# Swapping side chains in a nanobody against a FeoA domain

The target is a FeoA domain protein from Bacillota, a member of a family associated with bacterial ferrous iron uptake.

Target sequence: MPLTMAKAGERNLIKRVTGKDEVRRFLASLGFVEGESVTVVSEIAGNMILNIKDTRVALDKSMANRIMI

Starting nanobody (VHH): EVQLVESGGGLVQPGGSLRLSCAASRFDFEFVRMYWVRQAPGKGLEWVSEISSDGDETKYPDSVKGRFTISRDNAKNTLYLQMNSLRPEDTAVYYCAALLIDTSAPGGRPVWYRGQGTLVTVSS

This is the structural model for those sequences.
């Protein structure tokens, strides 16, 4: 399911990242790759605040929809 | 380090039109949701519009719906607001904005960034 459907505080493993090559490369540069753990911290005004590799990232929900868990 | 620069404001008569621009730099604009907000004299900030990073989702409050159109050109790192059928109550300083993580502190914090604003005055 898309990361945007995950509950806050739940740890999830990334199954795949979808989209165009440049989108996938961008998300990979932030740590969003298959097998990596991601946690939803909160949602603010259409953005998701995420923990990935012990780092907080703000991601537009349209981008977070590319991350399958 | 994040830079947002609004332009295109000015004096216009009621019923007129203006197009605002926001030049963005020093962040990955094409992957970031963008916003227009405004502040009328003596008032607080009012949300005016938002657009998803890919441009496919747009939202407006009832006060501007049907009159204002947000758009973006990700190749030029530029956000736009087309304002039609302007009214005196649209008089405000208009800002573009983004929510980004401030990495100067451990753990990072979500922080709203905005530019200096551009003044729109709608008056006879």
């Amino acid at each position: 399911m898309p990361l945007t459907m995950a509950k806050a505080g739940e740890r999830n493993l990334i199954k795949r990242v979808t989209g165009k090559d440049e989108v996938r490369r961008f998300l990979a540069s932030l740590g969003f790759v298959e097998g990596e753990s991601v946690t939803v911290v909160s949602e603010i005004a259409g953005n998701m605040i995420l923990n990935i590799k012990d780092t907080r990232v703000a991601l537009d929900k349209s981008m977070a929809n590319r991350i399958m868990i | 380090e994040v830079q947002l620069v609004e332009s295109g404001g000015g004096l216009v008569q009621p019923g007129g039109s203006l197009r605002l621009s926001c030049a963005a730099s020093r962040f990955d604009f094409e992957f970031v949701r963008m916003y227009w907000v405004r502040q009328a004299p003596g008032k607080g900030l009012e949300w005016v519009s938002e657009i998803s990073s890919d441009g496919d989702e747009t939202k407006y409050p009832d006060s501007v719906k049907g009159r204002f159109t947000i758009s973006r050109d990700n190749a030029k790192n530029t956000l736009y607001l087309q304002m039609n059928s302007l009214r005196p109550e649209d008089t405000a300083v208009y800002y573009c904005a983004a929510l980004l993580i401030d990495t100067s502190a451990p753990g990072g914090r979500p922080v709203w960034y905005r530019g200096q604003g551009t003044l729109v005055t709608v008056s006879s």

The site on the target combines helix residues (E22, V23, F26, K61, S62, M63, R66), strand residues (I44, N47, I49, R56, V57, A58, D60) and a loop (A45, G46).

All structures and binding outcomes here come from computation, not measurement. Nanobody positions are numbered sequentially, without an antibody numbering scheme. Each mutant is built on and compared with the working design, the best so far. That is initially the starting nanobody, which cannot be placed reliably on the target.

## D28→P

D28 sits in the binder's first recognition loop, CDR1, with no contacts yet assignable. Proline leaves computed binding about the same. The placement stays uncertain, and the swap is dropped.

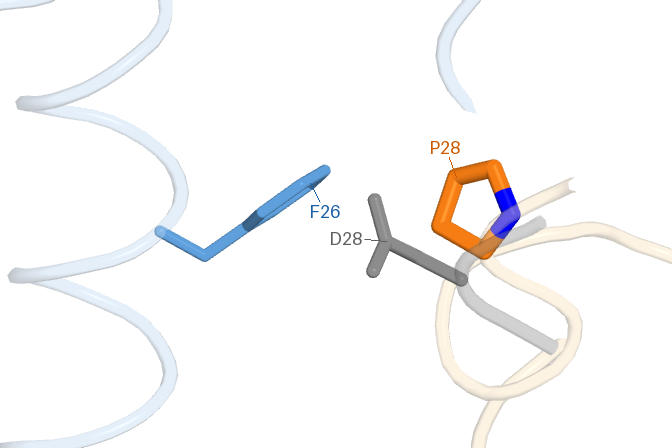
D28→P near target F26, with the old side chain gray, the new one orange and target residues blue. These views use one predicted model apiece and draw its polar contacts as dashes; the text counts only contacts that most of the models share.

## I101→A

This swap shortens an isoleucine in CDR3 whose partners are unknown. The mutant scores below the working design. Lost hydrophobic surface might be responsible, but there is no dependable structure to check.

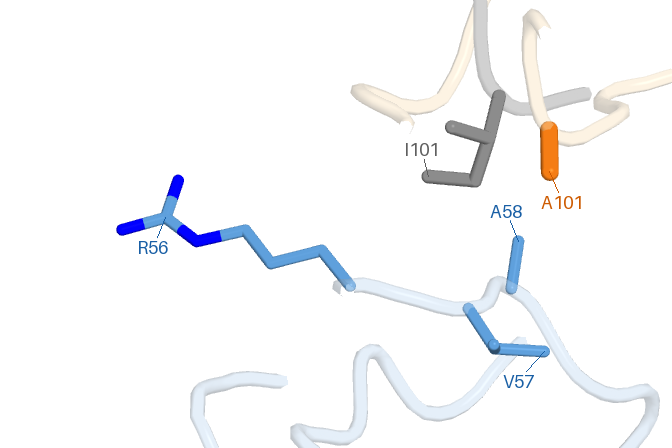
I101→A beside target R56, V57 and A58.

## D28→F/Y35→I

CDR1 gains one aromatic ring and loses another, at positions with no established contacts. Computed binding goes down. With the complex still unresolved, neither swap can be singled out.

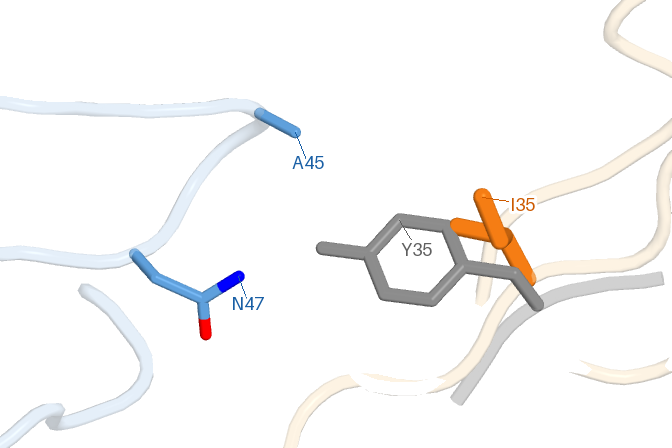
Y35→I with target A45 and N47.

## S53→F

A small polar residue in CDR2, again without known partners, becomes phenylalanine. Computed binding goes up sharply, and this becomes the working design.

The nanobody now takes a well-defined position. F53 rests against target V23, D60, S62, M63 and R66, with a backbone hydrogen bond to D60. The ring probably anchors the loop by covering the nonpolar side chains of target V23 and M63.

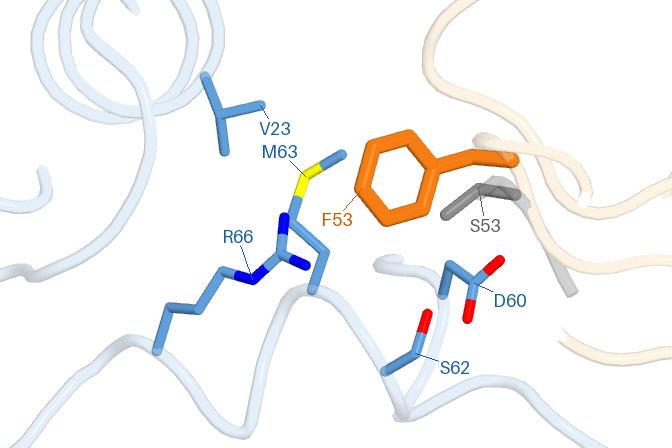
S53→F among target V23, D60, S62, M63 and R66.

## S52→N/W112→F

In CDR2, S52 only grazes target D60 and S62, while W112 in CDR3 lies against target I44 and A45. The pair is computed to be favorable, and both swaps are kept.

N52 hydrogen-bonds to target S62, plausibly thanks to its longer reach. The smaller F112 touches only target A45, whose backbone gains a hydrogen bond from binder Y35. Either swap could account for the gain.

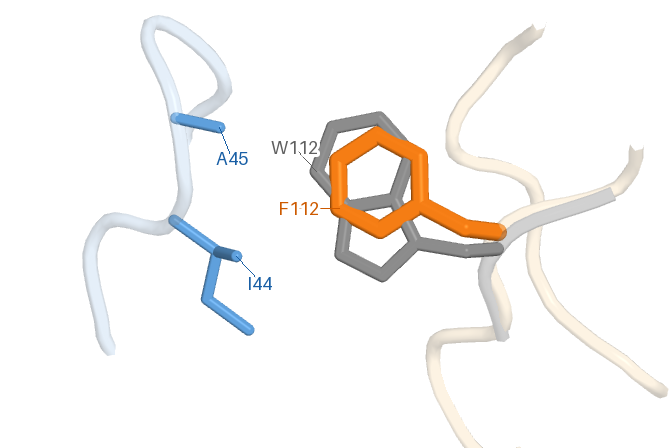
W112→F next to target I44 and A45.

## E30→R/E50→M

E30 in CDR1 has no lasting contact, and E50 in CDR2 just brushes target A45 and G46. Predicted binding hardly moves, so the working design stands. R30 forms a salt bridge with target E22, and M50 skims target A45. A new charge pair does not guarantee a net gain.

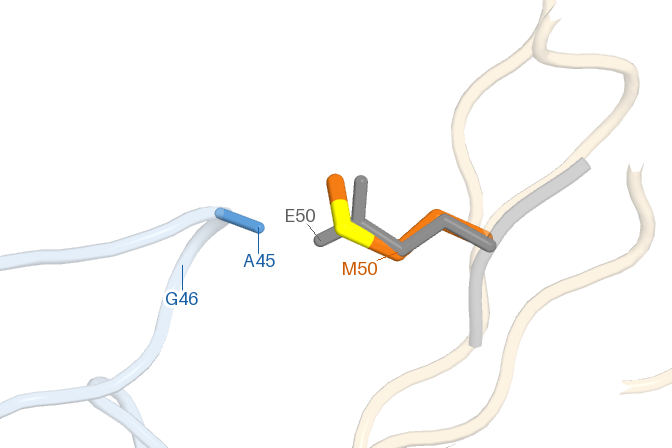
E50→M near target A45 and G46.

## D28→P/E30→R

Two earlier CDR1 swaps are combined. D28 leans on target F26, while E30 has no steady partner. The mutant scores above the working design and replaces it.

P28 keeps the contact with target F26, and R30 lies along target E22 in a salt bridge. Proline may stiffen the loop while arginine complements the acidic neighbor. Neither brought a gain in its earlier setting, and their shares here cannot be separated.

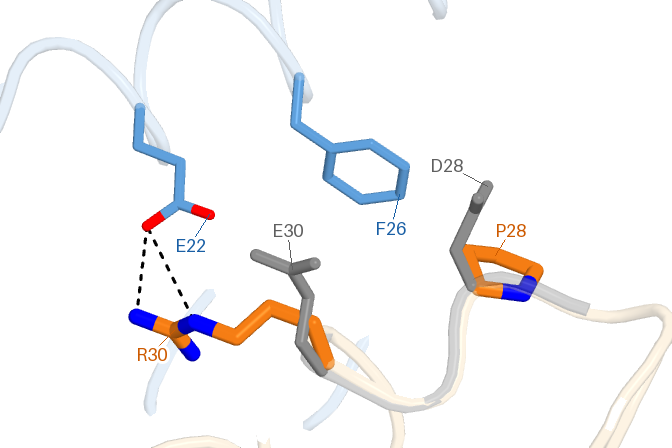
D28→P/E30→R with target E22 and F26.

## R30→Y/L99→Q

R30 pairs with target E22, and L99 in CDR3 nestles against target I44 and N47. Swapping both is computed to be strongly unfavorable.

Y30 touches target E22 without a salt bridge, Q99 hydrogen-bonds to the backbone of target A45, and the nanobody shifts. Binder D54 and D56 gain salt bridges to target K20 and R66, respectively, but binder P28 loses target F26, and binder F31 loses target E22 and V23. The new polar contacts apparently cannot repay what is lost.

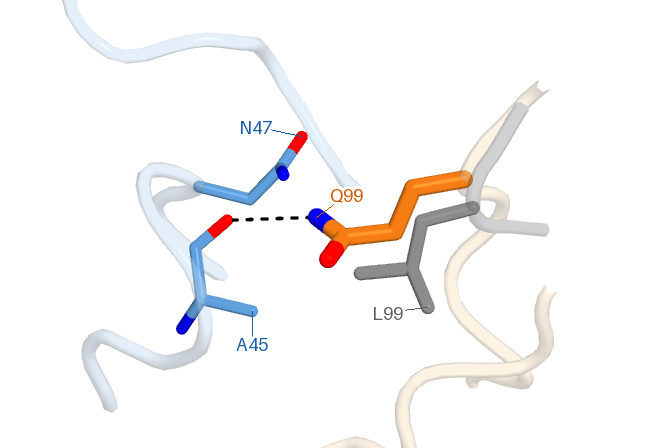
L99→Q near target A45 and N47, with the old binder overlaid on the new pose.

## N52→S/F53→S

Both CDR2 positions return to serine. N52 hydrogen-bonds to target S62, and F53 covers target V23, D60, S62 and M63. This mutant is predicted to bind far worse.

S52 makes only glancing contact. S53 hydrogen-bonds to target D60 and S62 but misses V23 and M63, and binder R30 loses its packing against target E22. The uncovered nonpolar patch is a likely cause, though both swaps may contribute.

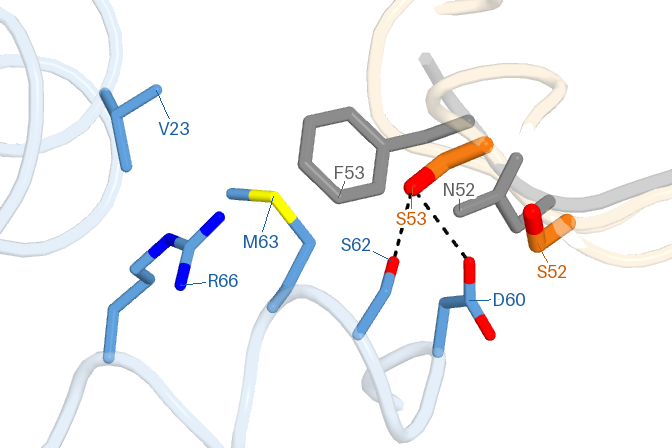
N52→S/F53→S facing target V23, D60, S62, M63 and R66.

## F53→S/I101→A

Here the F53 ring leaves its patch while I101, which spans target R56, V57 and A58, is trimmed. Computed binding goes down steeply.

S53 again makes polar contacts, and A101 reaches only target V57. Binder N52 and G108 lose their hydrogen bonds to target S62 and R56, respectively. Shrinking two hydrophobic side chains probably loosens both CDR2 and CDR3.

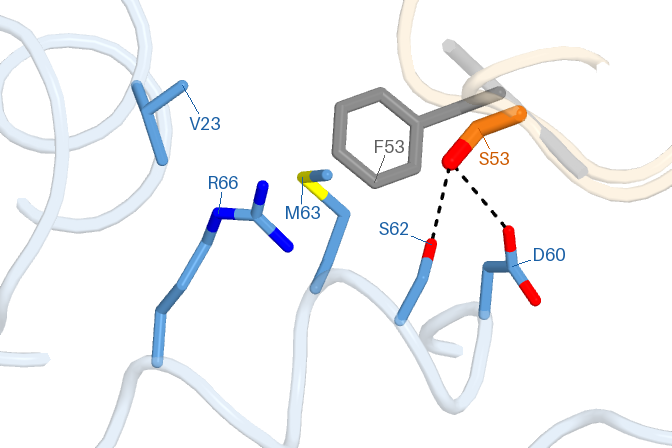
F53→S with target V23, D60, S62, M63 and R66.

## N52→S/F112→W

This reverses an earlier pair, replacing N52, bonded to target S62, and F112, resting on target A45. The result scores below the working design.

S52 loses the hydrogen bond, while W112 regains target I44. Binder Y35 moves its backbone partner from target A45 to G46, and binder P28 leaves target F26. The comparison again supports N52 and F112 as a pair, even though tryptophan touches more of the target.

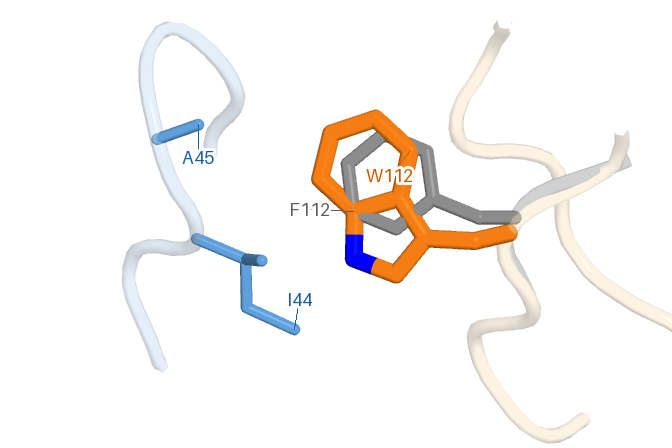
F112→W beside target I44 and A45.

## Y35→V/D54→R

Y35 in CDR1 hydrogen-bonds to target N47 and the A45 backbone, and D54 in CDR2 forms a salt bridge with target R66. The mutant is predicted to bind worse. V35 makes no persistent contact, and R54 puts positive charge near target R66. Lost hydrogen bonds and repulsion are both plausible costs.

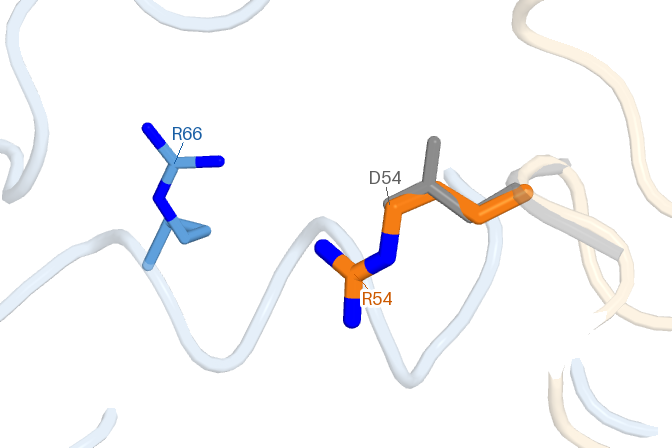
D54→R near target R66.

## F31→P/R33→G

In CDR1, F31 contacts target E22, V23, F26 and M63. R33 hydrogen-bonds to the backbone of target G46 and forms a salt bridge with target D60. The double swap scores far below the working design.

No reliable placement remains, so new contacts cannot be read. Besides removing two well-connected side chains, proline and glycine may reshape the loop.

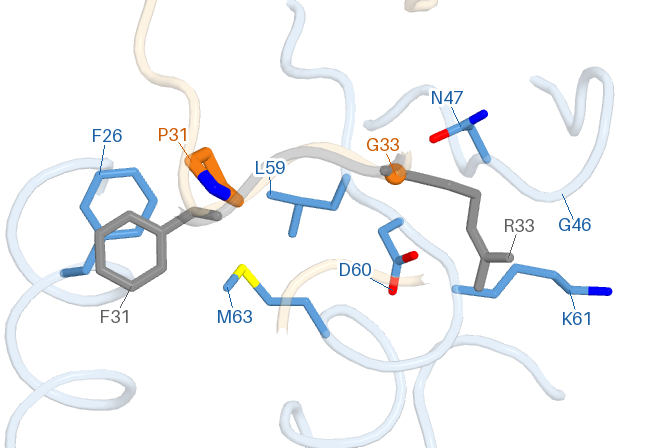
F31→P/R33→G with target residues including F26, G46, D60 and M63.

## F53→S/L99→P

F53 sits on the patch around target V23 and M63, and L99 meets target I44 and N47. Replacing them is computed to be highly unfavorable. The binding geometry becomes uncertain, perhaps because proline distorts CDR3 while CDR2 loses its ring.

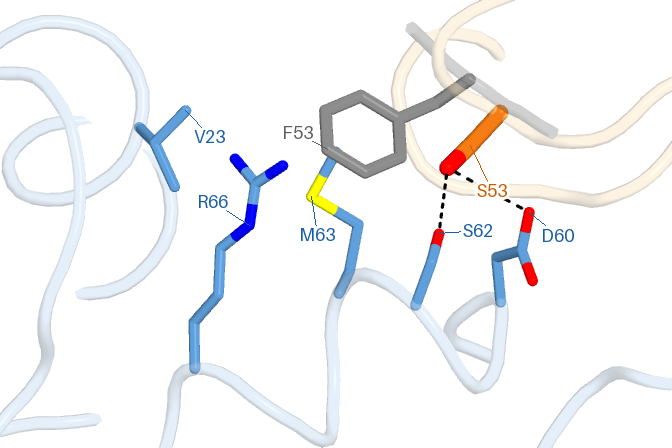
F53→S alongside target V23, D60, S62, M63 and R66.

## F53→S

Now the only change is to F53, which contacts target V23, D60, S62 and M63. Computed binding goes down by a large margin.

S53 keeps the backbone hydrogen bond to target D60 and adds hydrogen bonds to D60 and S62, but abandons V23 and M63. Binder N52 loses its hydrogen bond, and binder R30 its packing. This isolates position 53 and suggests that the ring supports neighboring contacts in a way extra hydrogen bonds cannot.

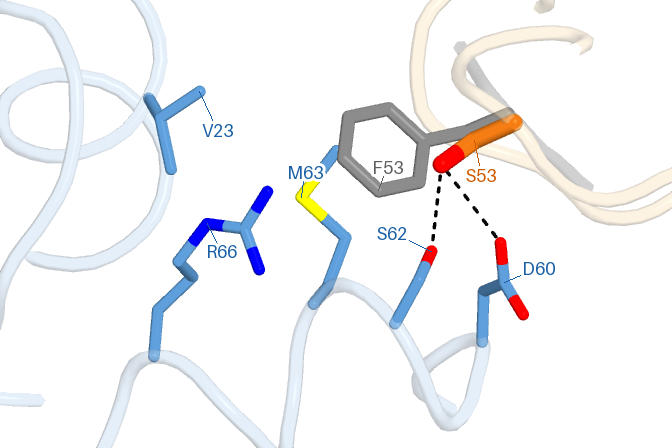
The single swap F53→S amid target V23, D60, S62, M63 and R66.

## F53→Y

Tyrosine adds a hydroxyl to the ring covering those same four target residues. Predicted binding is essentially unchanged, and phenylalanine stays. Y53 reproduces the packing and the backbone hydrogen bond, suggesting that the shared ring is what matters.

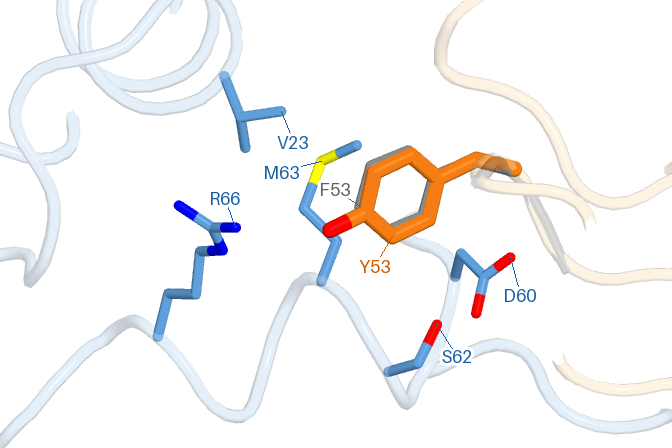
F53→Y against target V23, D60, S62, M63 and R66.

## The final design

The best design carries D28→P/E30→R/S52→N/S53→F/W112→F. It is predicted to bind far better than the start, with a confidently modelled interface.

Final sequence: EVQLVESGGGLVQPGGSLRLSCAASRFPFRFVRMYWVRQAPGKGLEWVSEINFDGDETKYPDSVKGRFTISRDNAKNTLYLQMNSLRPEDTAVYYCAALLIDTSAPGGRPVFYRGQGTLVTVSS

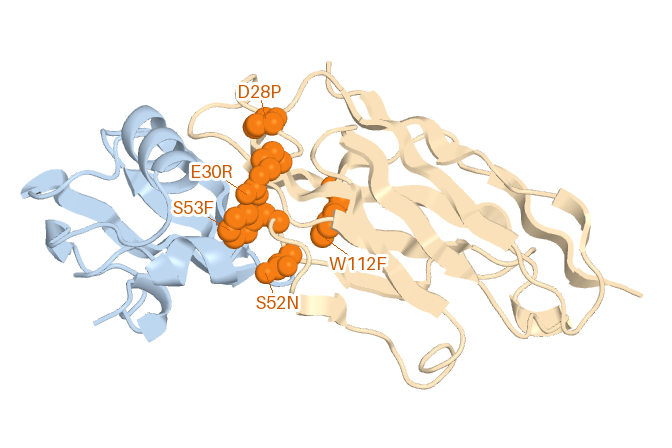
The whole final complex, with the target pale blue, the binder pale orange and side chains that differ from the start as orange spheres.

## What this target wants

Above all, the predictions favor an aromatic ring at binder position 53, either phenylalanine or tyrosine, over target V23 and M63.

Support for the other positions comes mostly from paired swaps and modelled contacts. The favored nonpolar side chains are binder P28 and F31 against target F26, L99 and P110 against target I44, I101 along target R56 to A58, and F112 on target A45. Around them, the predictions favor complementary charges: binder R30 with target E22, R33 with target D60, and D54 with target R66. Binder Y35 and N52 supply side-chain hydrogen bonds, while binder G107 and G108 make backbone hydrogen bonds to target R56.

The predictions argue against serine at binder position 53. More tentatively, they disfavor trimming Y35 or I101, putting glutamine or proline at 99, stripping F31 and R33 together, and facing target R66 with a positive charge. On this site, they favor keeping the nonpolar surface covered over trading it for hydrogen bonds.